A histidine on a helix of the target, a bacterial PTS EIIA type-4 domain-containing protein, offers a nanobody both a ring to pack against and nitrogens for hydrogen bonding. All structures and binding effects described here are computed from models, not measured.

Target: MVRVVVVAHDDLASHFLKSAEELLGTMEGVYARDFTRRQSTGELVDELGKLVDLSGGDDVFILTDFLGGSPCNCACHFIAKNNVWIISGVNLPMLIEIMMKKDKMPPAELCEVVIKAARDSIADVCAKFLEGVGARADETKGAS

Starting nanobody: EVQLVESGGGLVQAGGSLRLSCVASGIDVSNHNLAWYRQPPGNERDWVATIFDDELIYADSVKGRFTVSRDNAKNTLYLQMNSLEPEDTATYYCWDFETFIWGQGTLVTVSS

This is the structural model for those sequences.
Amino acid sequence: MVRVVVVAHDDLASHFLKSAEELLGTMEGVYARDFTRRQSTGELVDELGKLVDLSGGDDVFILTDFLGGSPCNCACHFIAKNNVWIISGVNLPMLIEIMMKKDKMPPAELCEVVIKAARDSIADVCAKFLEGVGARADETKGAS
Amino acid sequence: EVQLVESGGGLVQAGGSLRLSCVASGIDVSNHNLAWYRQPPGNERDWVATIFDDELIYADSVKGRFTVSRDNAKNTLYLQMNSLEPEDTATYYCWDFETFIWGQGTLVTVSS
Repeated sequence: MVRVVVVAHDDLASHFLKSAEELLGTMEGVYARDFTRRQSTGELVDELGKLVDLSGGDDVFILTDFLGGSPCNCACHFIAKNNVWIISGVNLPMLIEIMMKKDKMPPAELCEVVIKAARDSIADVCAKFLEGVGARADETKGAS
Repeated sequence: EVQLVESGGGLVQAGGSLRLSCVASGIDVSNHNLAWYRQPPGNERDWVATIFDDELIYADSVKGRFTVSRDNAKNTLYLQMNSLEPEDTATYYCWDFETFIWGQGTLVTVSS
């Protein structure tokens, strides 16, 4: 069973998981670890190590808030392990996608699919609207 | 161009000590989070020790025996290894968290 761990500053990881559970219902193998000011990076590394060890060799996806932040750097302590996958820049579409598709494809494919879903969810919505308005205006003017 | 170059590896008897060096160029070690990893023969690469800003973090297998430090004037990361055991036999690599650059590695062999 693929395991998913969300790791982020403050209580972001817990609230990402809470939001995803409200949308999708029951989830097995999905965990959150918050990194607060009251905890050292060494403590977070120890917590993540326990989750990686408990996987028993099953693939573990660690989703972090942003590249270069302490949660991501702590996850990178496990980056050389063959069963560990680390993705930064978590958003709700990323978490929903991995929850729905874990255990349905090889982990390398899962990683690509999840990153694409996360990136595709980010859009300049105003620009998309303006393109549509412009296209319709051009068509009405082309009769001359 | 960023480079990390490890040195100081060699053959040592169990119970002995070695100090590894990782000389950096293209980055300033004072401004980077850096780590030591090791790869035992035929095994995956494992984390050993990290220096984060003002925090030193060690894998359980090396706590109390290994010490990581840096010398900013020499732009060098060190790993002091004491009370060496045969299971510490590995190629040791330094790694930079920001650039994801690995060094070429230095071989440590601990004989029983």

Numbering runs sequentially along each chain, without an antibody scheme. The histidine, target His77, is surrounded by binder Trp47, Thr50, Phe52 and Phe97. Nearby, CDR2 reaches target Thr41 and Gly42, CDR3 covers target Cys76, and the framework meets target Ala80 and Lys81. Each candidate is compared with its parent, the best design so far.

## Candidate 1

The combination p.Ser30Ala/p.Phe52Glu/p.Asp54Glu leaves predicted binding about the same, and the parent stays. Binder positions 30 and 54 make no steady contact before or after. Glu52 trades phenylalanine's packing against target Thr41, Asn73 and His77 for a hydrogen bond to Asn73, which may compensate.

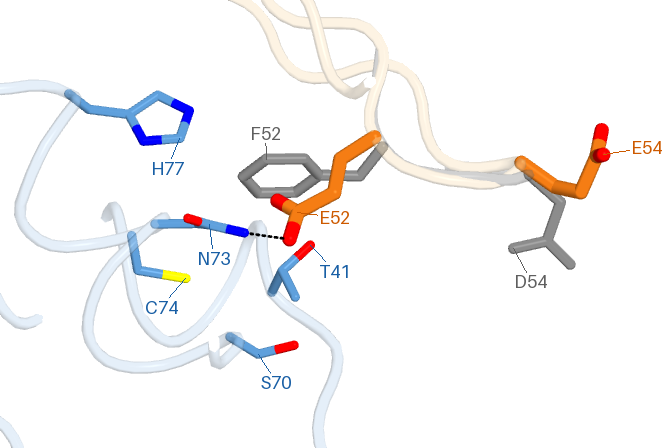
Mutations p.Phe52Glu/p.Asp54Glu near target Thr41, Asn73 and His77, with old side chains gray, new ones orange and target residues blue. In every panel, a dashed line is a polar contact in that particular model; the text follows the consensus of the predictions, so the two can differ.

## Candidate 2

Carrying p.Phe97Lys, the nanobody is predicted to bind far less readily. The parent's CDR3 ring rests against target Asn73, Cys76 and His77. The variant cannot be placed reliably, but a flexible, charged chain is plausibly a poor substitute.

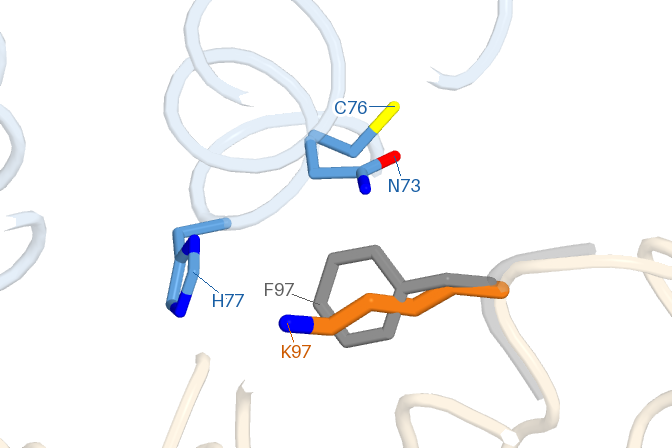
Mutation p.Phe97Lys, overlaid on the parent's pose, beside target Asn73, Cys76 and His77.

## Candidate 3

Introduced into the parent, p.Glu55Gln produces a loss in predicted binding. In CDR2, Glu55 hydrogen-bonds to target Thr41 and the backbone of Thr41 and Gly42. Glutamine's placement is uncertain; its neutral amide may accept these bonds less well than a carboxylate.

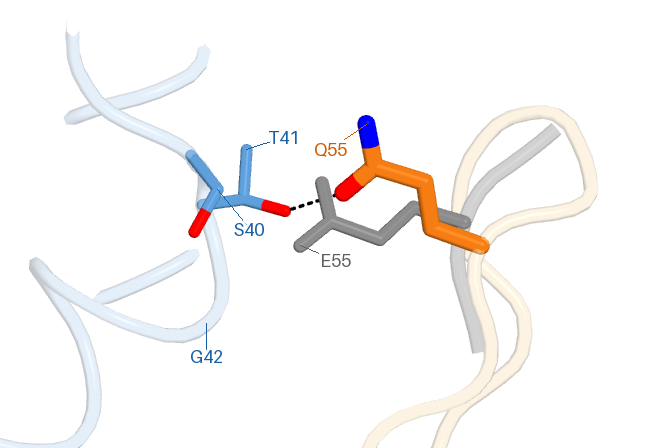
Mutation p.Glu55Gln beside target Ser40, Thr41 and Gly42.

## Candidate 4

The combination p.Phe52Leu/p.Phe97Leu/p.Phe100Leu makes predicted binding much weaker. It removes rings that flank target His77, along with binder Phe100, which covers target Leu67, Cys76 and Ile79. No dependable pose emerges. Hydrophobicity alone seems insufficient, though no single mutation can be blamed.

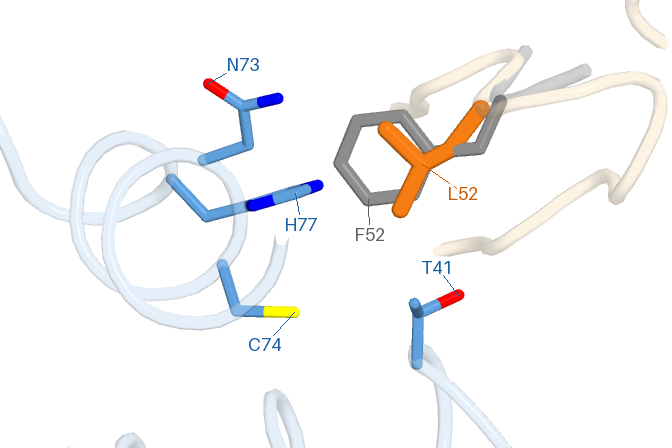
Mutation p.Phe52Leu, overlaid on the parent's pose, near target Thr41, Asn73 and His77.

## Candidate 5

With p.Phe52Ile/p.Trp95Phe/p.Phe100Asp, the nanobody is expected to bind far less readily. It loses the CDR2 ring, shrinks another that touches target Cys76, and puts a charge where binder Phe100 met hydrophobic residues. Any of these could hurt, and the new contacts remain unresolved.

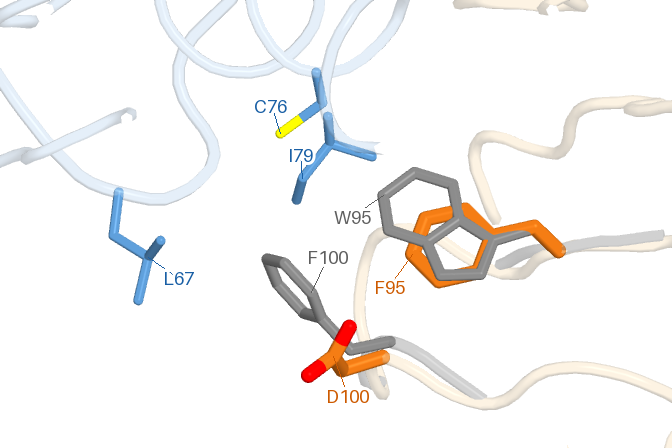
Mutations p.Trp95Phe/p.Phe100Asp, overlaid on the parent's pose, near target Leu67, Cys76 and Ile79.

## Candidate 6

In the parent, p.Thr50Ser/p.Phe52Tyr/p.Phe100Tyr produces a gain in predicted binding, and this candidate becomes the parent. Ser50 keeps threonine's hydrogen bond to target His77. Binder positions 50 and 52 stop packing against that histidine, while framework Tyr37 starts to. Binder Tyr52 adds a hydrogen bond to target Asn73, and Tyr100 retains target Cys76 and Ile79 but loses Leu67. The added bond may help, but the credit belongs to the set.

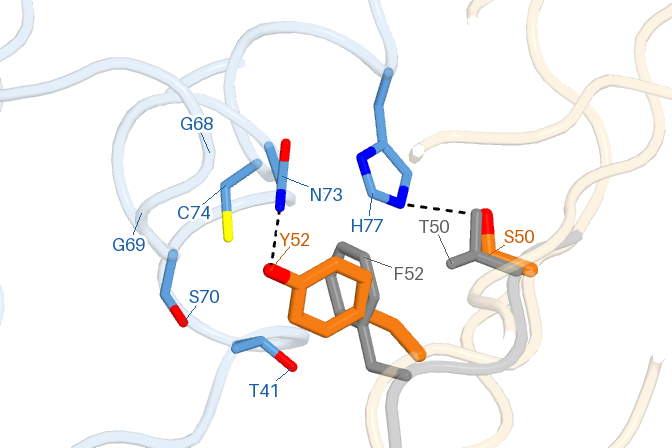
Mutations p.Thr50Ser/p.Phe52Tyr near target Thr41, Ser70, Asn73 and His77.

## Candidate 7

The combination p.Tyr52Leu/p.Glu55Thr/p.Phe97Ser makes modelled binding much weaker. Gone are the hydroxyl that can bond to target Asn73, the carboxylate facing target Thr41 and Gly42, and the ring over target Cys76. The variant has no trustworthy pose, and these effects cannot be separated.

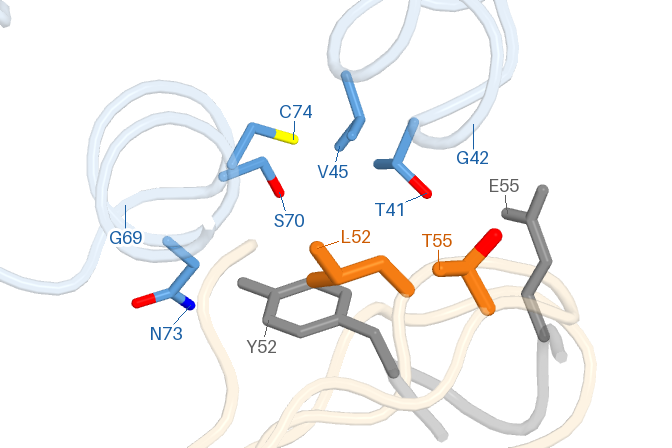
Mutations p.Tyr52Leu/p.Glu55Thr near target Thr41, Gly42 and Asn73.

## Candidate 8

Carrying p.Tyr52Gln, the nanobody is predicted to bind far more readily and becomes the new parent. Gln52 preserves packing against target Thr41 and Asn73, but hydrogen-bonds to the backbone of target Ser70 instead of to Asn73. Binder Asp53 also gains a bond to Ser70. The slimmer, flexible amide probably lets CDR2 settle against this polar patch.

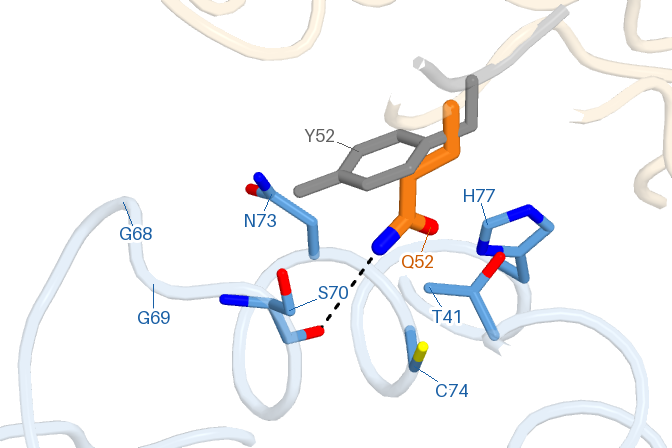
Mutation p.Tyr52Gln near target Thr41, Ser70 and Asn73.

## Candidate 9

Introduced into this parent, p.Phe97Thr produces a large loss in computed binding. The new geometry is uncertain, but a short, branched side chain is unlikely to span target Asn73, Cys76 and His77 as phenylalanine does.

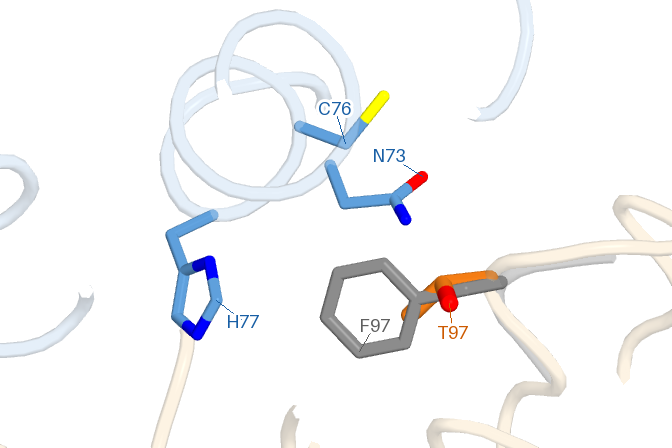
Mutation p.Phe97Thr beside target Asn73, Cys76 and His77.

## Candidate 10

The mutation p.Phe97Gly makes predicted binding much weaker. Glycine keeps none of the ring's contacts. Although binder Ser50 now packs against target His77, Gln52 loses its bond to the target Ser70 backbone, suggesting that a gap under CDR3 also unsettles CDR2.

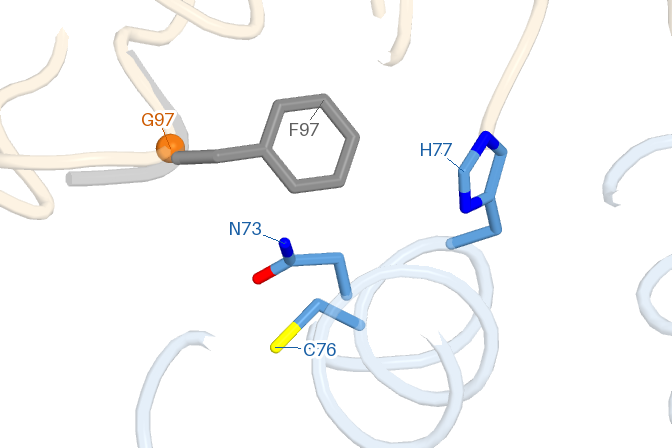
Mutation p.Phe97Gly beside target Asn73, Cys76 and His77.

## Candidate 11

With p.Glu55Val, the nanobody is expected to bind less readily. In this parent, Glu55 hydrogen-bonds to target Ser40, Thr41 and the backbone of Thr41 and Gly42. Valine's side chain cannot form such bonds and only grazes Thr41.

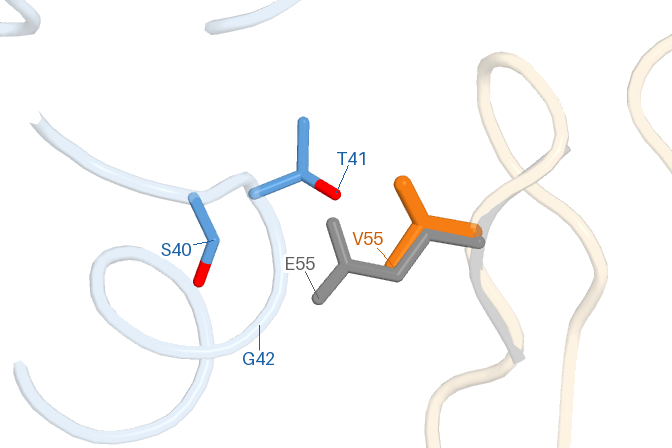
Mutation p.Glu55Val beside target Ser40, Thr41 and Gly42.

## Candidate 12

Placed in the parent, p.Ser50Leu produces a large loss in predicted binding. It removes the hydroxyl that bonds to target His77 and adds bulk. Crowding is plausible, though there is no reliable pose to confirm it.

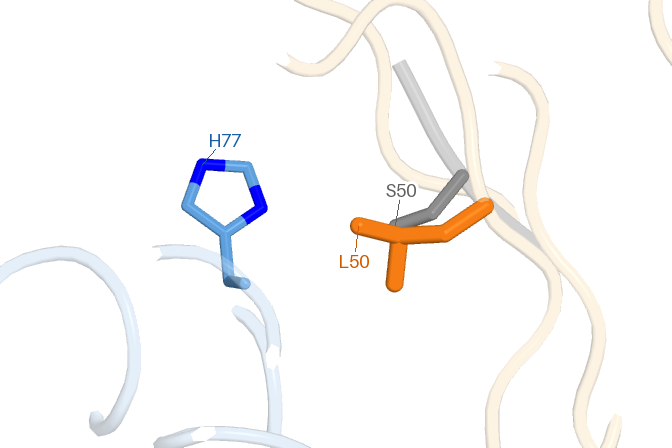
Mutation p.Ser50Leu beside target His77.

## Candidate 13

The combination p.Asn33His/p.Ser50Gln/p.Gln52Arg makes computed binding much weaker. In the parent, CDR1 Asn33 merely brushes target Asn73, while Ser50 and Gln52 bond to target His77 and Ser70, respectively. All the replacements are larger and may not fit, but their contacts cannot be assigned.

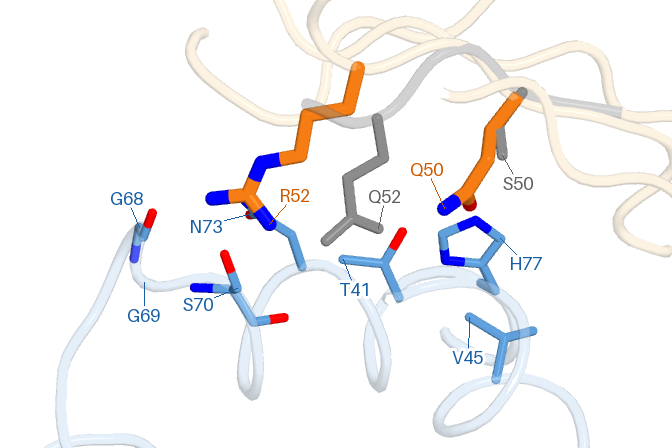
Mutations p.Ser50Gln/p.Gln52Arg, overlaid on the parent's pose, near target Ser70, Asn73 and His77.

## Candidate 14

Carrying p.Ser50Gly, the nanobody is predicted to bind far less readily. Serine's bond to target His77 disappears. Binder Gln52 now bonds to the histidine and Ile57 packs against it, while framework Glu44 loses its salt bridge to target Lys81. The rearrangement apparently cannot replace the hydroxyl.

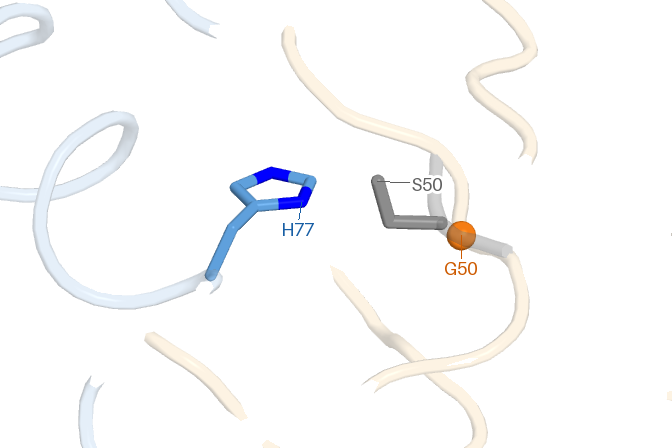
Mutation p.Ser50Gly beside target His77.

## Candidate 15

The reversion p.Ser50Thr produces a large loss in modelled binding. Threonine keeps the bond to target His77 and adds packing. However, binder Gln52 and Asp53 lose their bonds to target Ser70, and Gln52 no longer rests on target Asn73. The extra methyl group, accommodated in the starting design, seems incompatible with the arrangement around Gln52.

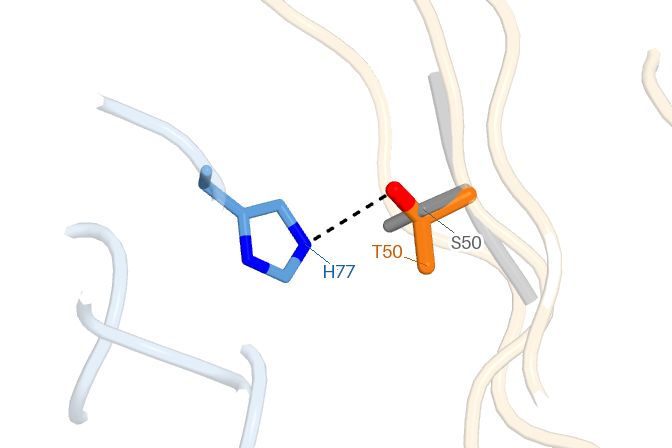
Mutation p.Ser50Thr beside target His77.

## Candidate 16

The mutation p.Gln52Glu makes predicted binding weaker. Glutamate leaves target Thr41, Ser70 and Asn73 to bond and pack with His77, perhaps because its side chain cannot donate a hydrogen bond to backbone. Binder Ser50 loses its bond to that histidine, Tyr37 its packing against target Ala80, and Glu44 its salt bridge, although Glu44 gains packing against target Asn82.

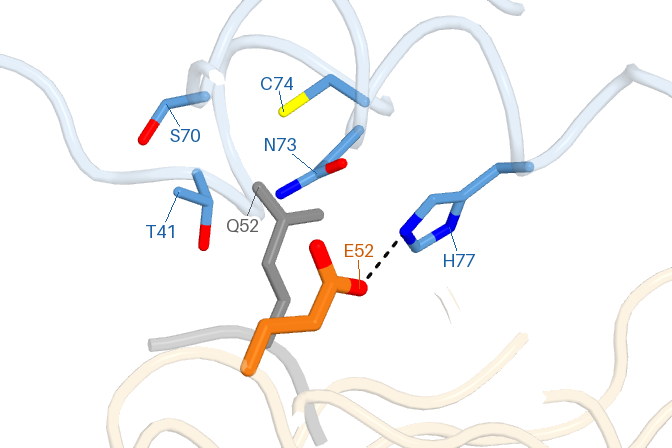
Mutation p.Gln52Glu near target Thr41, Ser70, Asn73 and His77.

## What the target wants

The best design is candidate 8, which carries p.Thr50Ser/p.Phe52Gln/p.Phe100Tyr relative to the start. Its predicted binding is far stronger than the starting nanobody's, and its interface is modelled with moderate confidence.

Final nanobody: EVQLVESGGGLVQAGGSLRLSCVASGIDVSNHNLAWYRQPPGNERDWVASIQDDELIYADSVKGRFTVSRDNAKNTLYLQMNSLEPEDTATYYCWDFETYIWGQGTLVTVSS

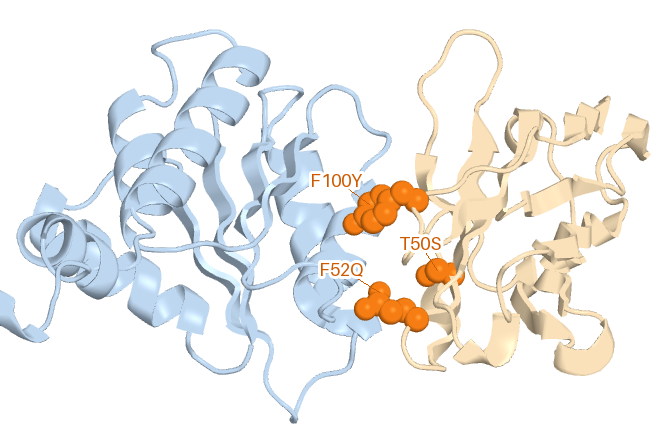
The final complex, with the target pale blue, the binder pale orange and side chains that differ from the start as orange spheres.

The predictions favor a closely fitted, polar CDR2: serine at 50 to bond with target His77, glutamine at 52 to reach the target Ser70 backbone with binder Asp53 alongside, and glutamate at 55 to engage target Ser40 through Gly42. In CDR3, they favor phenylalanine at 97 across target Asn73, Cys76 and His77. Binder Trp95 and Tyr100 extend this aromatic cover, though neither position is tested alone. Framework Tyr37 and Trp47 add packing, and binder Glu44 and Asp46 pair with target Lys81, but these are never varied.

The predictions disfavor small or charged replacements at binder position 97, removing the carboxylate at 55, exchanging the amide at 52 for an acid, and, with Gln52 present, making residue 50 larger or smaller than serine.